# A nanobody against Cyanophora acyl carrier protein

The target is acyl carrier protein from Cyanophora: MSLSEQAILEQDKNIVSNIVQDILCEQISIEKTELNLDLYIYEDLKIDSLDLVEIIKQIEEKFDIKIDDSKILYMNTLEEFIDFTLQTIYMKHGFEYLQNKQF

The starting nanobody is: QVQLVESGGGLVQAGGSLRLSCTASGYTGSFSIMAWYRQAPGKERELVAAITSDGSTYYADSVKGRFTISRDNTKNTVSLQMDSLKPEDTAVYYCNALLMELRRIPMENFWGQGTQVTVSS

In silico complex, binder last:
């Protein structure tokens, strides 16, 4: 059913969101309470290029994916960053991957 | 109401070719990802190939170099050209379309009913 699959997609997005936020907070030394999905990553969080490279590397290792640098740099908000990460996961591993793995 | 309809399956000799096609109706926008999955008897469904709206592609290792995915965004059609087919490619092939609109939702995942591909030795 479309509705049960929609719930799975929302759960998957929550999984990716939590992990991405943990990685981000650890790398730039901020608290999760300082984040929301509408934040402009580059303008609001002052992430330099070395931080970004390390954040992307950690995401790639966590999900066993390769993130296209040429596209992720144009994601403006945290939500867009998370959505692109989720898209990349689905492209490589398919729809069922996040439900089948423990995170 | 989004509906995905596959076509192009059938019986083919090993080494042969088939072209699968899938058209999505009931949605006028662009899907973020269109993909082909397959499921052989007694096995789990597996991702075969995927393509984004901007043309980035993924292929499972077992089909790389033999299968080519393509899409026509104006018709919401995804195709899978399958060359050098092997008996191991025998499966029901399912079309999949993923909508990843921003806002809180909708993210929606749509499936076709499947088309049988049988490769005889």
């Amino acid at each position: 059913m479309s509705l049960s699959e929609q719930a799975i997609l929302e759960q998957d997005k929550n999984i990716v969101s939590n992990i991405v936020q943990d990685i981000l907070c650890e790398q730039i030394s901020i608290e999760k309470t300082e984040l929301n999905l509408d934040l402009y990553i580059y303008e609001d969080l002052k992430i330099d290029s070395l931080d970004l490279v390390e954040i992307i590397k950690q995401i790639e290792e966590k999900f066993d994916i390769k993130i296209d640098d040429s596209k992720i740099l144009y994601m403006n908000t945290l939500e867009e960053f998370i959505d692109f990460t989720l898209q990349t996961i689905y492209m490589k591993h398919g729809f069922e991957y996040l439900q089948n793995k423990q995170f | 109401q989004v509906q995905l309809v596959e076509s192009g399956g059938g019986l083919v000799q090993a080494g042969g070719s088939l072209r699968l096609s899938c058209t999505a109706s009931g949605y006028t926008g662009s899907f973020s990802i269109m993909a082909w999955y397959r499921q052989a008897p007694g096995k789990e469904r597996e991702l075969v190939a995927a393509i984004t709206s901007d043309g980035s592609t993924y292929y499972a290792d077992s089909v790389k170099g033999r299968f080519t995915i393509s899409r026509d965004n104006t018709k919401n059609t995804v195709s899978l050209q399958m060359d050098s087919l092997k008996p191991e490619d025998t499966a029901v092939y399912y079309c999949n379309a993923l909508l990843m609109e921003l806002r809180r939702i909708p993210m929606e995942n749509f499936w076709g009913q499947g088309t049988q591909v049988t490769v005889s030795s």

The site is largely helical. The nanobody's CDR1 and CDR2 loops gather around the target's Met91, with CDR2 also reaching Lys71. CDR3 lies across target residues including Leu9, Lys13, Leu86 and Tyr90, while the framework meets the target loop from Gly94 to Glu96.

The structures here are models, so every effect on binding is a prediction and not a measurement. Residues are numbered sequentially along each chain, without an antibody numbering scheme. Each variant is made from the best design so far, called the baseline, and compared with it.

## CDR3 on the helices and CDR2 at Lys71

What does L98S do, given that the binder's Leu98 rests against the target's Leu9 and Tyr90?

Result: A large predicted loss. The variant has no reliable pose from which to read contacts. Serine is small and polar, so it probably cannot fill the nonpolar space between those two side chains.

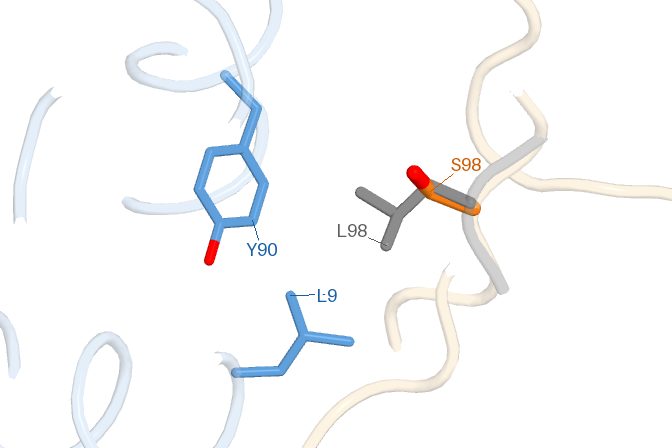
L98S, overlaid on the earlier design's pose near target Leu9 and Tyr90, with the old side chain gray, the new one orange and target residues blue. The close-ups each come from a single predicted structure, whose polar contacts are dashed; the text counts only contacts that most of the models share.

The binder's Ser56 hydrogen-bonds to the target's Lys71. What follows from S56Y?

Result: The change is expected to reduce affinity. Tyrosine only grazes the target's Lys71 and Met91, and the hydrogen bond is gone. Its long ring likely carries the hydroxyl away from where the lysine can use it.

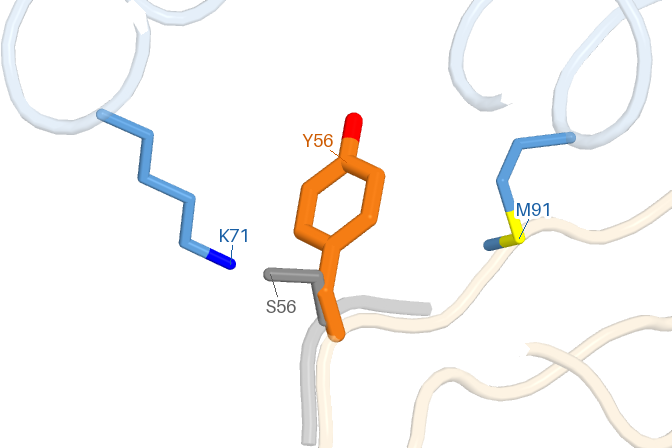
S56Y beside target Lys71 and Met91.

How does M100V fare, where the binder's Met100 lies against the target's Leu86 and Gln87?

Result: It is strongly disfavored by the calculation, and the complex cannot be modeled with confidence. Valine is also nonpolar, but it is shorter and branches next to the backbone. Methionine's reach and flexibility may be what this surface needs.

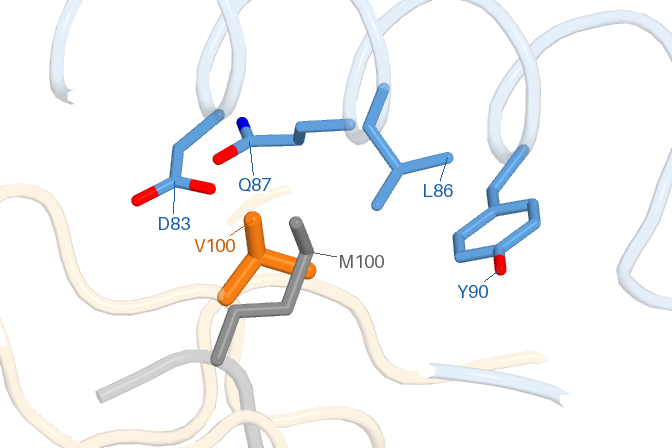
M100V with target Asp83, Leu86, Gln87 and Tyr90.

The binder's Asn109 sits against the target's Phe95. What is the effect of lengthening it with N109Q?

Result: This is expected to hurt greatly, and no dependable binding arrangement emerges. Glutamine keeps the amide and adds just one methylene, which suggests that the position demands a close fit.

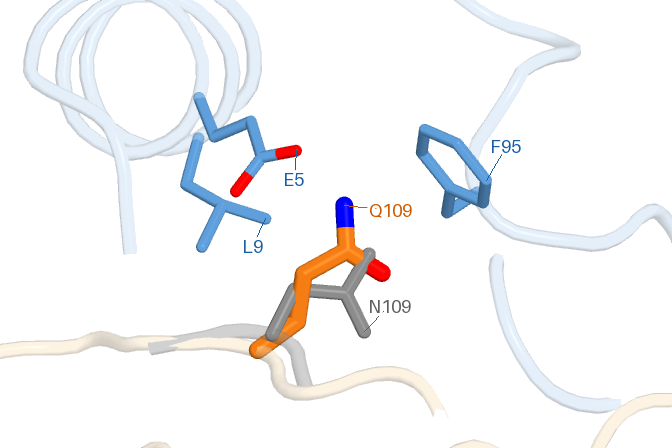
N109Q near target Glu5, Leu9 and Phe95.

## Around Met91 and Leu9

The binder's Tyr58 touches the target's Met91 and Lys92 and hydrogen-bonds to the Lys92 backbone. What does Y58N bring?

Result: A large predicted gain, and this variant becomes the baseline. Asn58 stays against the target's Met91 and hydrogen-bonds to its backbone, while the binder's Met100 gains contact with target Tyr90. A compact amide may reach the exposed backbone more easily than a bulky ring, letting the binder settle closer.

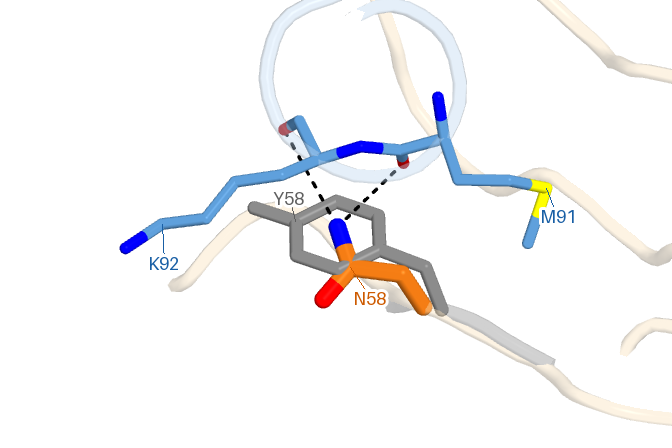
Y58N beside target Met91 and Lys92.

What happens with M107V, when the binder's Met107 spans the target's Leu9, Lys13 and Leu86?

Result: The calculation disfavors it. Valine keeps only Leu9 of those partners. The binder's Leu98 also loses target Leu9, and its Met100 trades target Tyr90 for Asp83. The shorter side chain seems to cover too little surface and to shift its CDR3 neighbors.

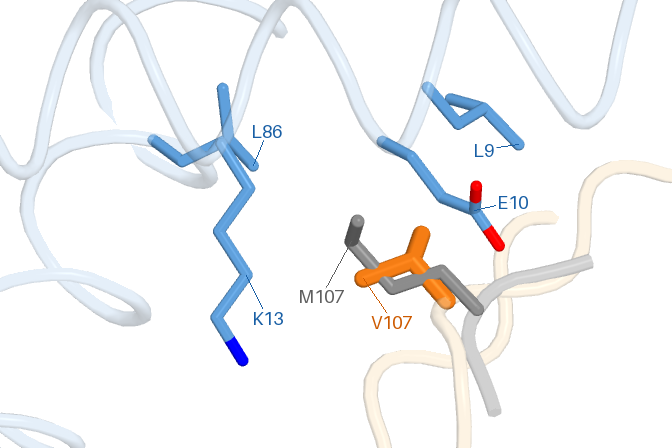
M107V with target Leu9, Glu10, Lys13 and Leu86.

The binder's Ala50 touches the target's Met91, and its Asn109 touches Phe95. How do A50R and N109T do together?

Result: The pair is expected to reduce affinity sharply, and the binder's placement becomes uncertain. Arginine could crowd the target's Met91, and branched threonine could fit poorly where glutamine is also disfavored. Either change, or both, may be responsible.

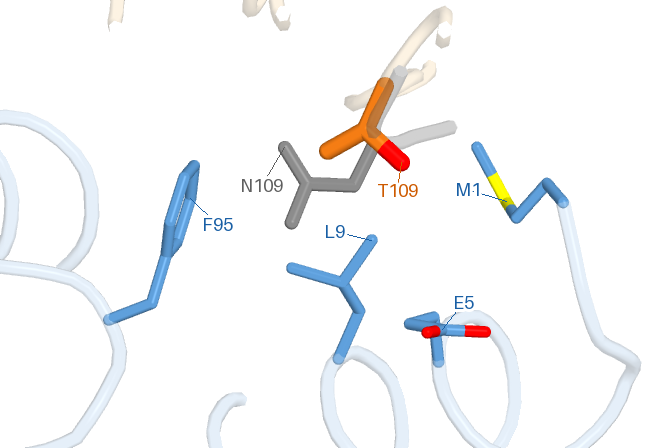
N109T near target Met1, Glu5, Leu9 and Phe95.

The binder's Thr57 only brushes the target's Met91. Does T57Q matter?

Result: Predicted affinity is essentially unchanged, so the baseline stays. Glutamine makes the same faint contact, and the binder's Leu102 picks up target Glu80 without evident benefit. Position 57 probably contributes little to the interface.

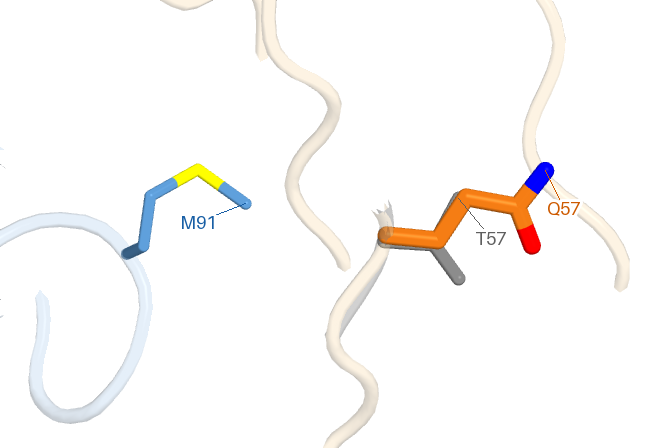
T57Q beside target Met91.

What comes of I51E with D54W, where the binder's Ile51 skims the target's Met91 and its Asp54 forms a salt bridge with Lys71?

Result: A predicted loss. Glu51 remains marginal, and Trp54 lies against the target's Lys71 and Phe84 with no salt bridge. The binder's Ser56 loses its hydrogen bond to that lysine, Leu98 loses target Leu9, and Met100 swaps target Tyr90 for Asp83. Leaving the lysine without these polar partners is a plausible cause, though a charge at position 51 could also disturb the nanobody itself.

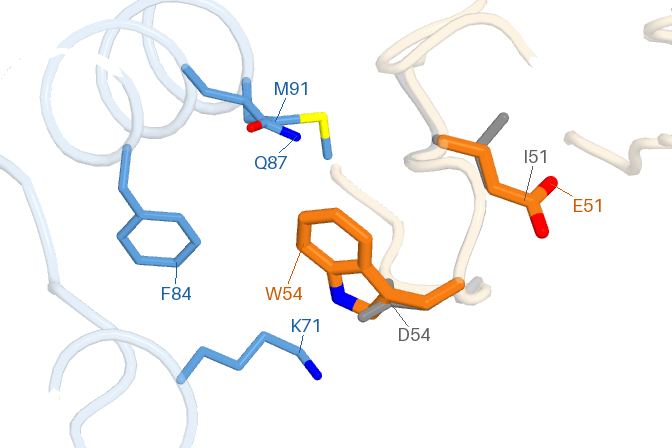
D54W and I51E with target Lys71, Phe84, Gln87 and Met91.

The binder's Ile33 contacts the target's Gln87 and Met91, with its Ile51 at the fringe of Met91. What do I33L and I51V do?

Result: The calculation finds little difference, and neither change is kept. Leu33 touches the target's Tyr90 and Met91, while Val51 has no lasting target contact. In CDR3, Asn109 takes over target Leu9 from Leu98, and Met100 and Leu102 gain target Asp83 and Glu80, respectively. These conservative changes appear to rearrange the packing without improving it.

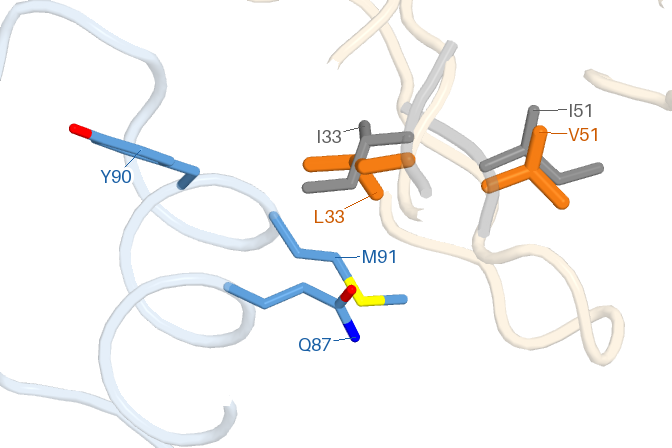
I33L and I51V near target Gln87, Tyr90 and Met91.

And A50T with I51L, where the binder's Ala50 sits on the target's Met91 and its Ile51 hardly reaches it?

Result: The combination is expected to hurt badly. Thr50 touches the target's Met91 and hydrogen-bonds to its backbone, while Leu51 makes no stable contact. The binder's Ser56 also meets Met91, but its Met100 exchanges target Tyr90 for Asp83. These contacts do not readily explain so large a loss. Extra bulk at position 50 is one possibility, but the two changes cannot be separated.

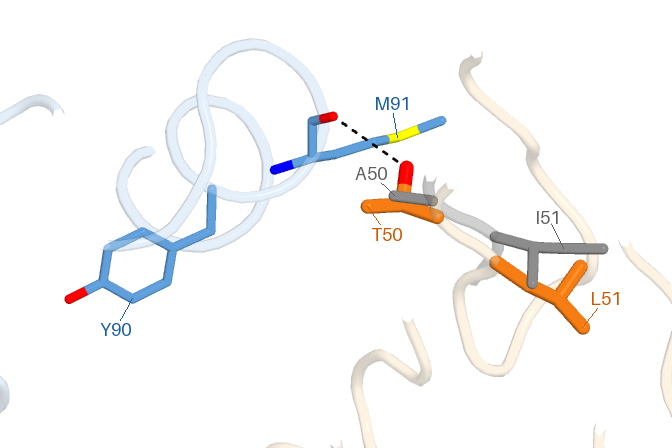
A50T and I51L beside target Tyr90 and Met91.

## The helical face from Leu86 to Met91

The binder's Thr52 lies on the target's Met91, and its Met100 now covers Leu86, Gln87 and Tyr90. How does T52V with M100K fare?

Result: A large predicted loss, with no trustworthy pose. Lysine has methionine's reach but brings a charge to a largely nonpolar patch, which may be costly. The hydroxyl removed at position 52 could matter too.

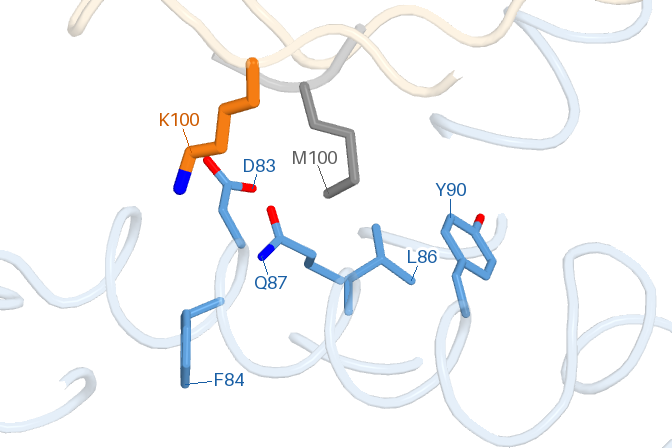
M100K with target Asp83, Phe84, Leu86, Gln87 and Tyr90.

What does L98P do to the binder's Leu98 and its contacts with the target's Leu9 and Tyr90?

Result: It is expected to reduce affinity. Proline has no sustained contact with the target, and the binder's Met107 loses target Leu86. New contacts from the binder's Leu102 to target Glu80 and Asn109 to target Leu9 do not compensate. Like serine, proline probably falls short of the space that leucine fills.

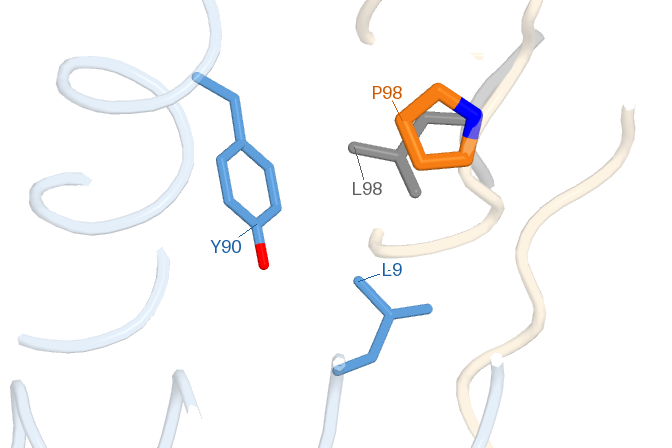
L98P near target Leu9 and Tyr90.

The binder's Asn58 bonds to the target's Met91 backbone, and its Met100 touches Leu86, Gln87 and Tyr90. What follows from N58R with M100T?

Result: The calculation strongly disfavors the pair and gives no credible docked structure. Arginine restores bulk where asparagine is favored over tyrosine, and threonine is short and branched like the valine tried at position 100. Both are plausible liabilities, of unknown relative weight.

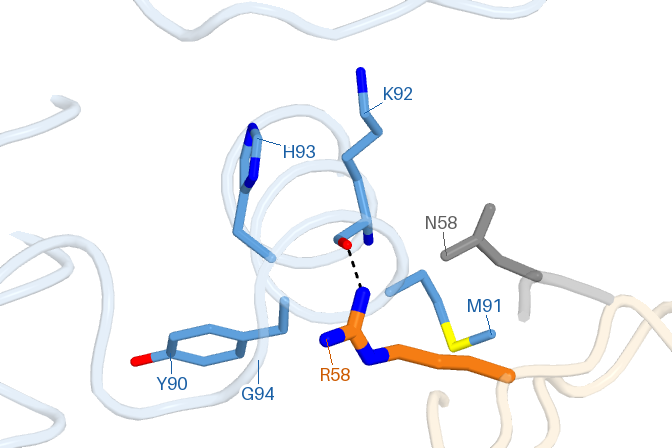
N58R with target Tyr90, Met91, Lys92, His93 and Gly94.

## Lys71 and the target's N-terminal region

The binder's Ser56 hydrogen-bonds to the target's Lys71, and its Glu108 touches Met1. What do S56D and E108N bring?

Result: Together they are expected to enhance affinity, and both join Y58N in the baseline. Asp56 forms a salt bridge with the target's Lys71, despite lying near the like-charged target Asp68, and Asn108 rests on target Gln6. A short acid may suit the lysine better than serine or tyrosine does. Removing a negative charge near the target's acidic N-terminal helix may also help, so neither change can take sole credit.

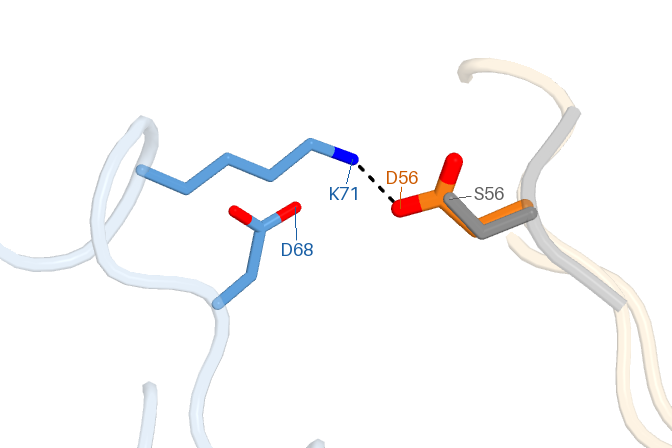
S56D beside target Asp68 and Lys71.

The binder's Ile105 has no steady partner on the target, while its Met107 now covers Leu9, Glu10 and Lys13. How does I105L with M107V do?

Result: The pair is expected to hurt. Leu105 likewise stays clear of the target, and Val107 retains only target Leu9. The lost contacts point toward position 107, although this variant alone cannot establish that.

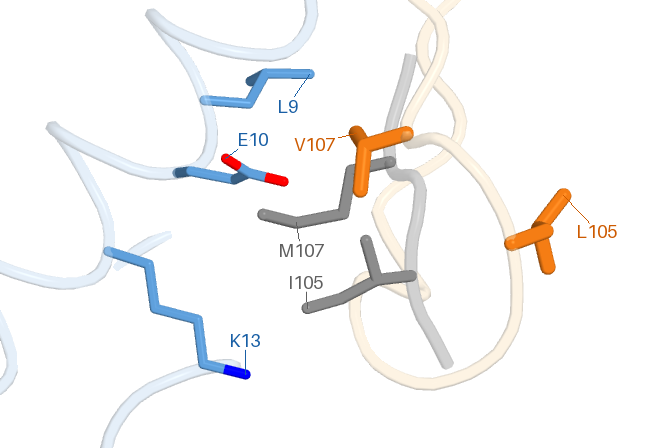
M107V and I105L with target Leu9, Glu10 and Lys13.

What does M107V do by itself on this baseline, where the binder's methionine touches the target's Leu9, Glu10 and Lys13?

Result: A predicted loss. Valine only just reaches the target's Gln6 and Leu9, and the binder's Asn109 loses a hydrogen bond to target Glu5. The change is thus unfavorable without I105L and on both baselines, most likely because valine is too short to lie along this helix.

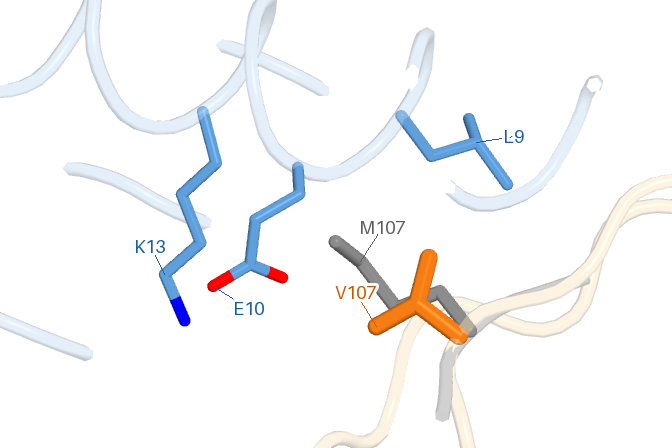
M107V near target Leu9, Glu10 and Lys13.

## The interface as a whole

The best design carries S56D, Y58N and E108N. It has a confidently modeled interface and a large predicted gain over the starting nanobody.

Its sequence is: QVQLVESGGGLVQAGGSLRLSCTASGYTGSFSIMAWYRQAPGKERELVAAITSDGDTNYADSVKGRFTISRDNTKNTVSLQMDSLKPEDTAVYYCNALLMELRRIPMNNFWGQGTQVTVSS

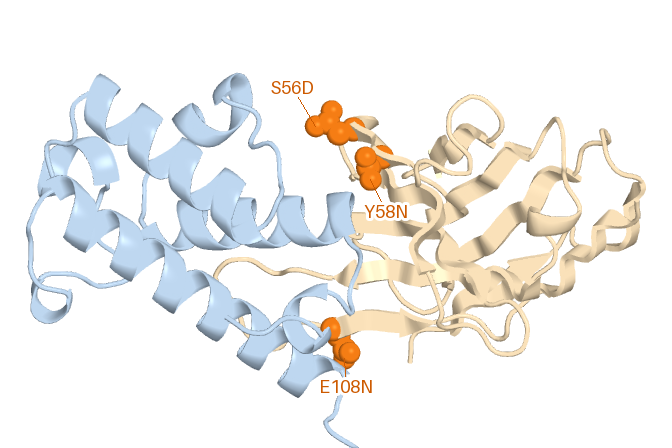
The final complex, with the target pale blue, the binder pale orange and the side chains that differ from the start as orange spheres.

## What the target wants from a binder

The predictions favor nonpolar side chains with enough reach in CDR3. The binder's Leu98 covers target Leu9 and Tyr90, its Met100 covers Leu86, Gln87 and Tyr90, and its Met107 covers Leu9, Glu10 and Lys13. Asn109 appears to need its exact size, touching target Leu9 and Phe95 and hydrogen-bonding to Glu5.

Around the target's Met91, the models favor compact partners. The binder's Ile33, Ala50 and Thr52 surround the side chain, while Asn58, the clearest single improvement, hydrogen-bonds to the backbone of target Met91 and Lys92. The target's Lys71 appears best served by the binder's short acids Asp54 and Asp56, the latter favored together with neutral Asn108.

Further modeled contacts are untested by any change. The binder's Tyr37 and Leu47 meet target Gly94, Tyr37 bonds to the Phe95 backbone, and Arg45 and Arg103 form salt bridges with target Glu96 and Asp38, respectively.

The calculations argue against shortening binder positions 98, 100 or 107, lengthening 109, or placing an aromatic ring at 56. With less certainty, since these changes come in pairs, they also disfavor added bulk at 50, a charge at 100 and loss of the acid at 54.